# Shaping a nanobody interface with a translation elongation factor-like protein

The starting design was a 122-residue nanobody modelled against a translation elongation factor-like protein from the Parcubacteria group. All structures and outcomes here came from computation, and none was measured in an experiment. Residues are numbered sequentially along each chain, without an antibody numbering scheme.

Target sequence: MEKEIGKVVHYFDHVQAAVVALTADLKIGDTVKFVRHDEEVFHQKVESMQIEHKAVTEAKAGEETAIKVEHKVKQGTIVYKIEE

Starting nanobody: QVQLQESGGGLVQAGDSLRLSCTTSGSTFGILTMGWFRQAPGEEREFGASILPEGSTLYADSVKGRFTISRDNAKNTVYLQMNSLKAEDTAVYYCAARIYDRGMLPVRYRYWGQGTQVTVSS

A model of the two together, with the target as the first chain:
């Protein structure tokens, strides 16, 4: 089951982090899928999240969070959470 | 310091439209991300919509397609146009703001209005 949970609004190549603006809650351990043009680019487990340069274990809908990502993502990439 | 004041709430019937406004005080509106949140009795506050200074918008699934967030930077005002209202949309609606930082520094919403009640009768 997949739920749209946000959009990539920025990517930092040096540290391989995507800033995701959330429309649903996200926590460490969730599996997310990055999608462009209705095609999956990749998916991964969320293992690092930061807000205000501090590690957090969850972020709420409406917040932005920096997520360490395994691959470069473009601004505008849609993020889904894979549940179960 | 940023102060937010919501207006436009009221009692409407299911299927009606309503437009909320949120006016900011201070000179920083142009660098703020603005958001609308809502809280129904007995529920946690939930995200509705947000709009960045350059106009990019995000919506929660529950309102996508029915609600439209917009901003008028000349008037320091953000709007929420709510169409096809349902009883489930009954809540106190809060305007919120955070400083928009294009760097690595995601920040939490720091400024909140006092809320405006929207009641949708069935």
């Amino acid at each position: 089951m997949e739920k749209e949970i946000g959009k990539v609004v920025h990517y930092f190549d040096h540290v391989q982090a995507a800033v995701v603006a959330l429309t649903a809650d996200l926590k460490i351990g969730d599996t997310v899928k990055f999608v462009r043009h209705d095609e999956e680019v990749f998916h991964q487990k969320v293992e690092s999240m930061q807000i205000e340069h501090k590690a957090v274990t969850e972020a709420k809908a409406g917040e932005e969070t920096a997520i360490k990502v395994e691959h470069k993502v473009k601004q505008g990439t849609i993020v889904y959470k894979i549940e179960e | 310091q940023v102060q937010l004041q919501e207006s436009g709430g009221g009692l409407v019937q299911a299927g009606d439209s309503l437009r909320l406004s949120c006016t900011t005080s201070g000179s920083t509106f142009g660098i703020l991300t603005m958001g609308w949140f809502r809280q129904a009795p007995g529920e946690e506050r939930e995200f509705g919509a947000s709009i960045l200074p350059e106009g990019s918008t995000l919506y929660a699934d529950s309102v996508k397609g029915r609600f439209t967030i917009s901003r008028d930077n000349a008037k320091n005002t953000v709007y929420l146009q709510m169409n096809s209202l349902k009883a489930e949309d009954t809540a106190v609606y809060y305007c919120a703001a955070r400083i928009y930082d294009r760097g690595m520094l995601p920040v939490r919403y720091r400024y909140w209005g006092q809320g405006t009640q929207v009641t949708v009768s069935s």

The nanobody made most of its contacts through CDR3, where Arg98, Arg108 and Arg110 formed salt bridges with target Glu64, Glu63 and Glu52, respectively. Pro106, in the same loop, rested on the target's strands. Framework Phe47 and CDR2 Leu58 lay against the surface around target Thr23. Each variant was built from, and compared with, the best design so far, called the working design.

## CDR3 beside target Ile51, Glu52 and Gly62

Val107Asn replaced a small, branched side chain that packed against target Glu52. Predicted affinity fell. The model could not place the variant with confidence, so its contacts are unknown, but a polar amide may be a poor substitute for valine's nonpolar surface.

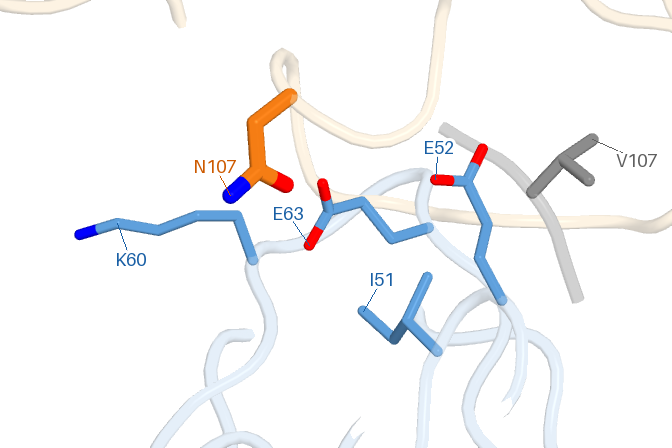
Val107Asn laid onto the working design's pose near target Ile51, Glu52 and Glu63, with the old side chain gray, the new one orange and target residues blue. The close-ups each come from a single predicted structure, whose polar contacts are dashed; the text goes by what most predictions agree on, which may be fewer bonds.

Arg108Gln removed an arginine that lay against target Ile51 and paired with target Glu63. The model indicated a weaker interface and gave no reliable pose. Glutamine is shorter and neutral, so the loss of the salt bridge was a likely contributor.

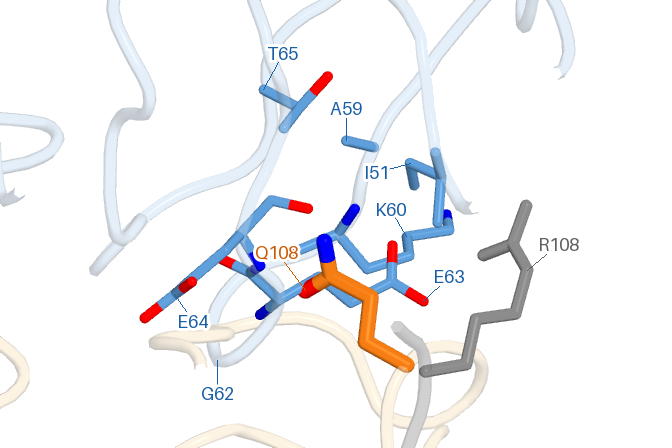
Arg108Gln superimposed on the working design's pose, with target Ile51, Glu63 and Glu64 among the residues drawn.

Tyr109Ser trimmed an aromatic ring that only grazed target Gly62. The binder bearing it was predicted to engage less tightly than the working design, and its placement was uncertain. So light a contact hardly explains the result; the ring may also have supported the shape of CDR3.

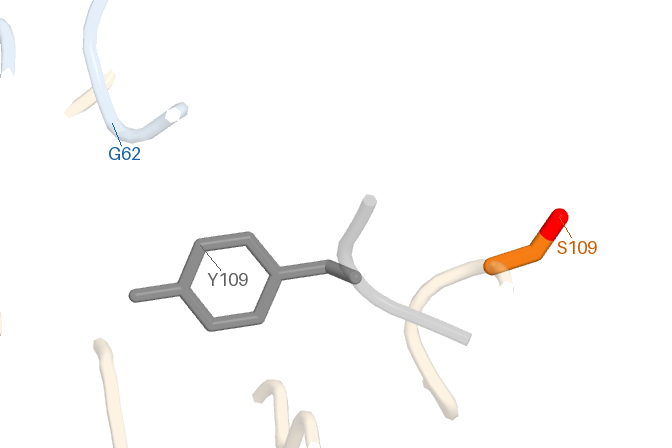
Tyr109Ser overlaid on the working design's pose beside target Gly62.

Arg108Lys kept a positive charge at the position that touched target Ile51 and Glu63. With this mutation, engagement was expected to be impaired, and no dependable pose emerged. Charge alone was apparently insufficient. Arginine reaches farther than lysine, and its flat guanidinium group can donate several hydrogen bonds at once.

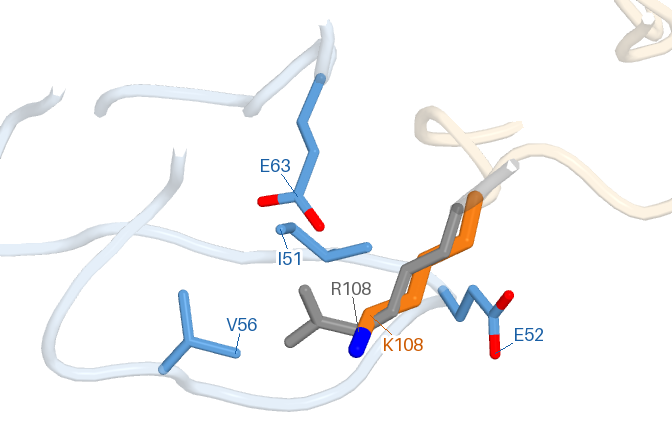
Arg108Lys with target Ile51, Glu52, Val56 and Glu63.

Val107Glu put an acid in place of the valine resting on target Glu52. Computed affinity worsened, and the binding pose was unresolved. Repulsion from the target's glutamates was plausible, although the result with neutral asparagine suggested that losing valine's shape and nonpolar character also mattered. The starting sequence remained the working design.

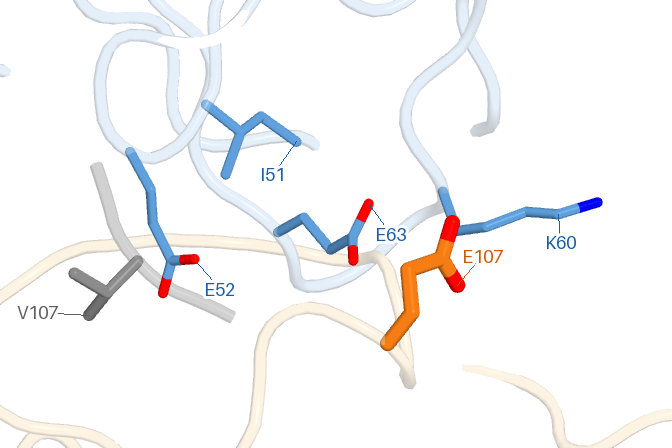
Val107Glu laid onto the working design's pose near target Ile51, Glu52, Lys60 and Glu63.

## CDR2 and the target's strands

Tyr59Ser shortened a CDR2 residue that just brushed target Thr23. The modelled interface stayed about as strong as before. Serine made the same faint contact, suggesting that this ring contributed little. With no clear gain, the mutation was not carried forward.

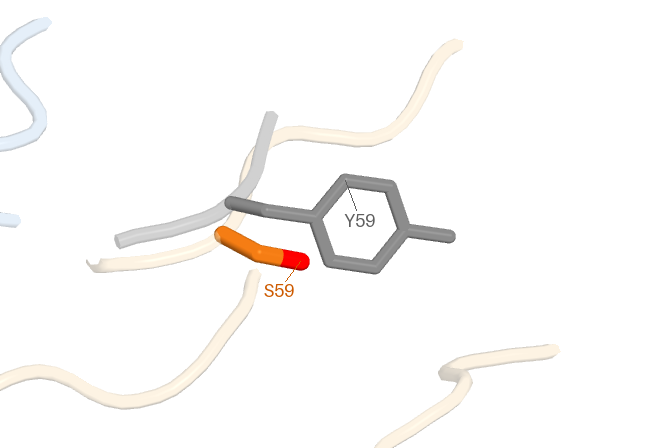
Tyr59Ser, with no target residue close enough to be drawn.

Leu52Phe enlarged a CDR2 side chain that had no consistent contact with the target. This variant was predicted to bind more tightly and became the working design. The ring lightly touched target Val9, Ala21 and Glu64. Elsewhere, binder Met104 gained packing against target His10, while binder Leu58 lost its contact with target Lys7. Phenylalanine probably began to fill a gap that leucine could not span.

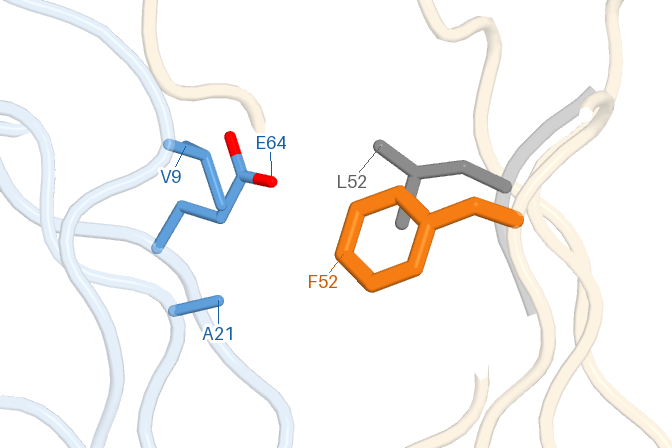
Leu52Phe with target Val9, Ala21 and Glu64.

## CDR3 along target Glu52

Pro106Gln replaced a proline that packed against target Val19, Glu64, Thr65 and Ala66 and shared a backbone hydrogen bond with target Glu52. Engagement was expected to suffer greatly, and the model found no convincing pose. A long, polar side chain may not have fitted where the loop ran so close to the target.

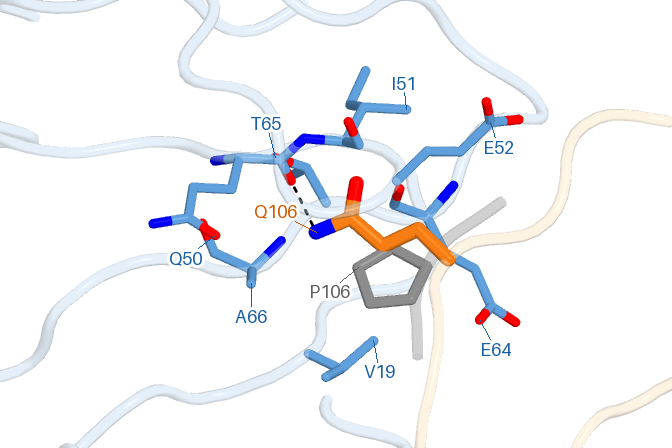
Pro106Gln with target Val19, Glu52, Glu64, Thr65 and Ala66 among the surrounding residues.

Arg110Tyr exchanged the arginine that formed a salt bridge with target Glu52 for a neutral aromatic residue. Predicted affinity declined. Tyrosine still hydrogen-bonded to that glutamate, but binder Met104 no longer packed against target His10. A neutral hydrogen bond perhaps could not make up for removing a positive charge near an acidic surface.

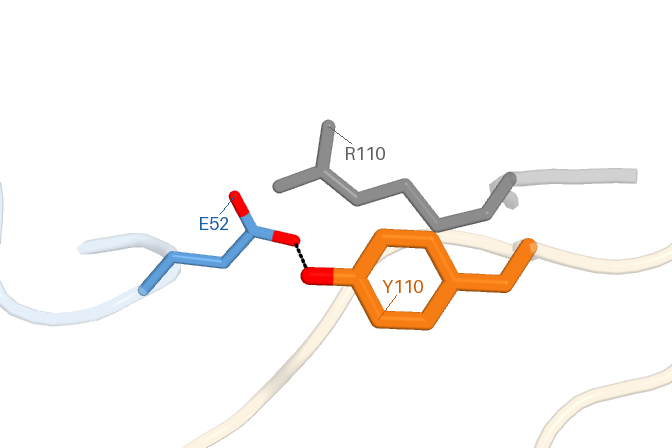
Arg110Tyr beside target Glu52.

Pro106Ile offered a nonpolar replacement for the proline that sat on target Val19, Glu64, Thr65 and Ala66. The model pointed to a much weaker interface and could not settle on a pose. Since both a polar and a hydrophobic substitute had fared badly, bulk or backbone shape seemed a likelier cause than polarity.

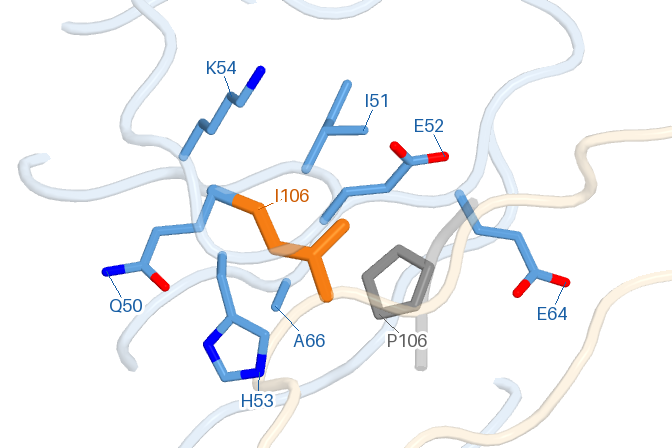
Pro106Ile with target Ile51, Glu52, Glu64 and Ala66 among the residues shown.

Arg110Lys swapped the arginine paired with target Glu52 for another basic residue. The variant was predicted to hold the target about as tightly as the working design, which kept its arginine. Lysine made no lasting target contact, while binder Met104 picked up packing against target Phe12. The salt bridge itself thus appeared dispensable. Taken with the tyrosine result, this suggested that a nearby positive charge might be enough.

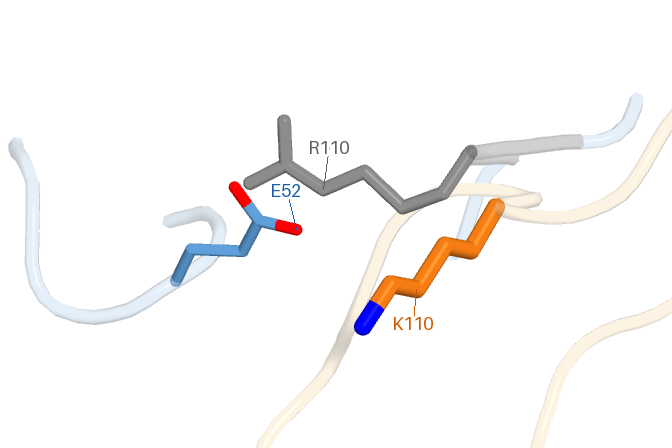
Arg110Lys beside target Glu52.

Arg108Leu replaced an arginine that, in the current working design, packed against target Ile51, paired with target Glu63 and made a backbone hydrogen bond to target Glu52. Engagement was expected to be severely impaired, and no trustworthy pose was obtained. Leucine could in principle pack against isoleucine, but it offers no charge or side-chain hydrogen bonds. Like glutamine and lysine, it probably lacked arginine's combination of reach and polar bonding.

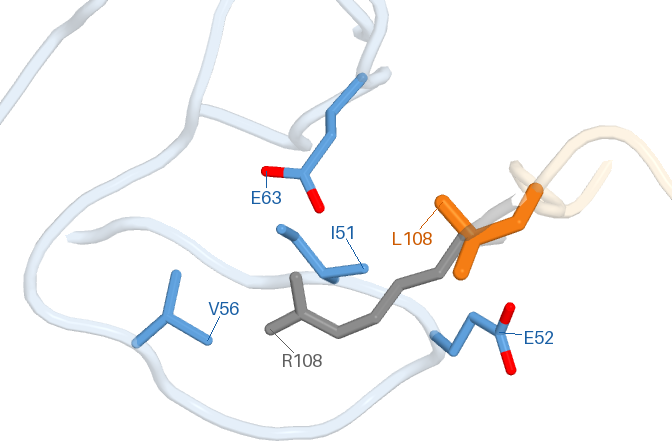
Arg108Leu with target Ile51, Glu52, Val56 and Glu63.

Pro106Gly removed the ring that packed against target Val19, Glu64, Thr65 and Ala66, leaving no side chain at all. Computed affinity improved, and the mutation joined Leu52Phe in the working design.

Glycine gave up that packing but kept the backbone hydrogen bond with target Glu52, and binder Leu105 formed another to the same residue. Binder Met104 shifted its packing from target His10 to target His53, binder Leu58 regained target Lys7, and binder Val107 stopped packing against target Glu52. A small, flexible residue probably let the loop settle against the target's backbone. That reading also fitted glutamine and isoleucine, whose bulk would have held the chains apart.

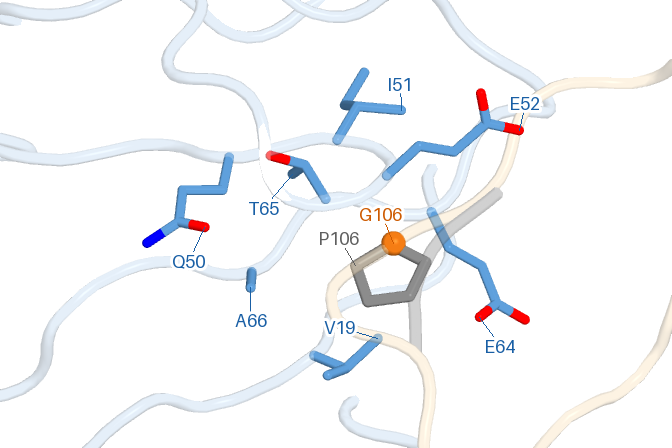
Pro106Gly with target Val19, Glu52, Glu64, Thr65 and Ala66 among its neighbors.

## The surface around target Val9, Phe12 and His53

Phe52Asn put a small amide in place of the CDR2 ring, which by then packed against target Val9. The model showed a sharply weakened interface. Asparagine had no persistent target contact, and binder Val107 lost the packing it had been making against target Glu64. As with the original leucine, the side chain seemed too short to reach, and its polarity was ill suited to a valine surface.

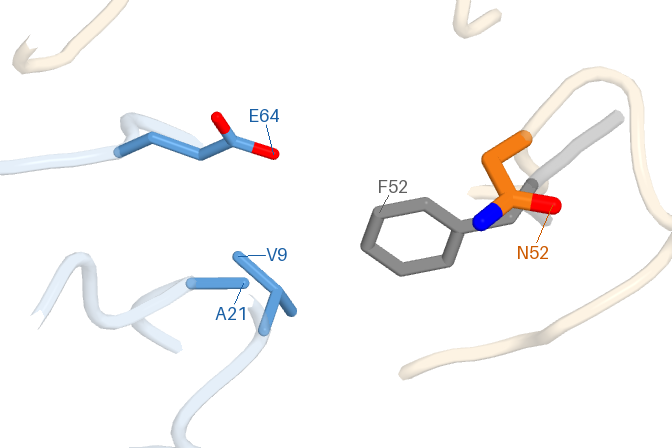
Phe52Asn with target Val9, Ala21 and Glu64.

Arg102His changed a CDR3 arginine that, in the working design, only skimmed target His10, Phe12 and Gln75. The binder bearing histidine was predicted to engage more tightly, so it became the working design. The imidazole packed against target Val9, His10 and Phe12. Binder Met104 also traded its packing on target His53 for backbone hydrogen bonds with target Glu52 and His53. A compact ring likely suited this partly aromatic patch better than a long, charged chain did.

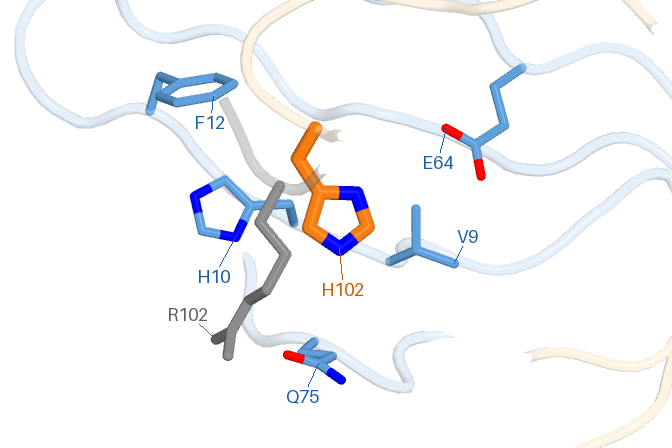
Arg102His with target Val9, His10, Phe12, Glu64 and Gln75.

Gly103Lys added a long, basic side chain where the binder's backbone hydrogen-bonded to target His53. Engagement was expected to drop steeply, and the mutation was not kept. Lysine made only a glancing contact with target Phe12, the bond to target His53 disappeared, and binder Arg108 lost its packing against target Glu63. Glycine may have permitted a turn that lysine could not easily adopt.

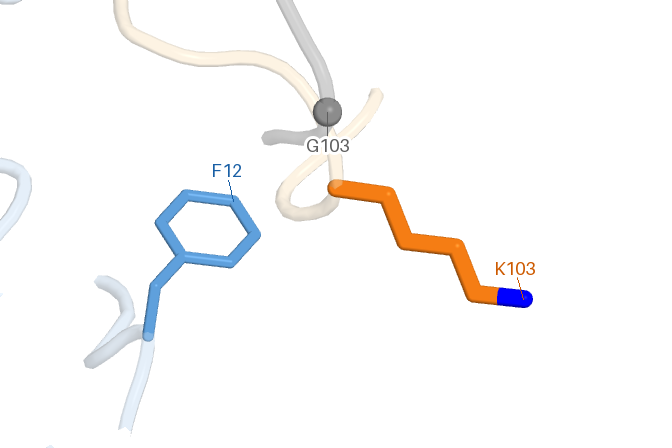
Gly103Lys beside target Phe12.

## The resulting complex

The best design overall was Leu52Phe+Arg102His+Pro106Gly. Its predicted binding was far better than that of the starting nanobody, and its interface was modelled with confidence.

Final nanobody: QVQLQESGGGLVQAGDSLRLSCTTSGSTFGILTMGWFRQAPGEEREFGASIFPEGSTLYADSVKGRFTISRDNAKNTVYLQMNSLKAEDTAVYYCAARIYDHGMLGVRYRYWGQGTQVTVSS

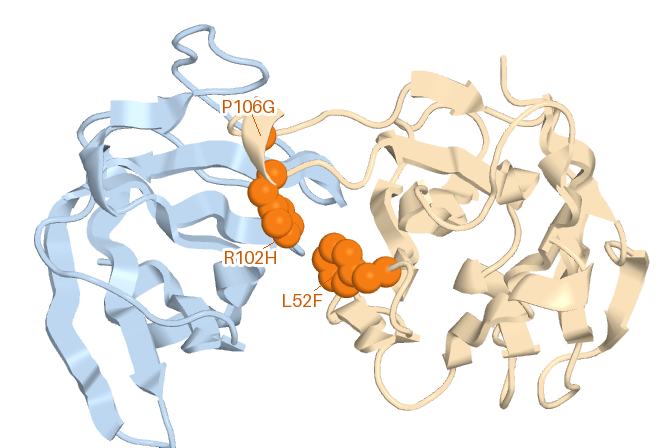
The whole final complex, with the target pale blue, the binder pale orange and the side chains that differ from the start as orange spheres.

## What this target wants from a binder

The predictions favored a CDR3 that lay close enough to bond through its backbone. In the final model, binder residues 103 to 106 hydrogen-bonded to target Glu52 or His53, and binder Val107 paired its backbone with that of target Glu64. Glycine was preferred at binder positions 103 and 106, and valine at 107.

Around this stretch, the models favored rings and positive charges. Binder Phe52 and His102 covered target Val9, with the histidine extending to target His10 and Phe12, and binder Tyr109 lay against target Gly62. Facing target Glu63, binder position 108 called specifically for arginine, whereas position 110 accepted arginine or lysine. Binder Phe47, Leu58 and Leu105 added packing, and binder Lys64 and Arg98 formed salt bridges with target Glu4 and Glu64, respectively, but these positions were never varied.

In the binder, the predictions argued against bulky side chains at 103 and 106, polar or acidic ones at 107, small polar ones at 52 and 109, and loss of the positive charge at 110.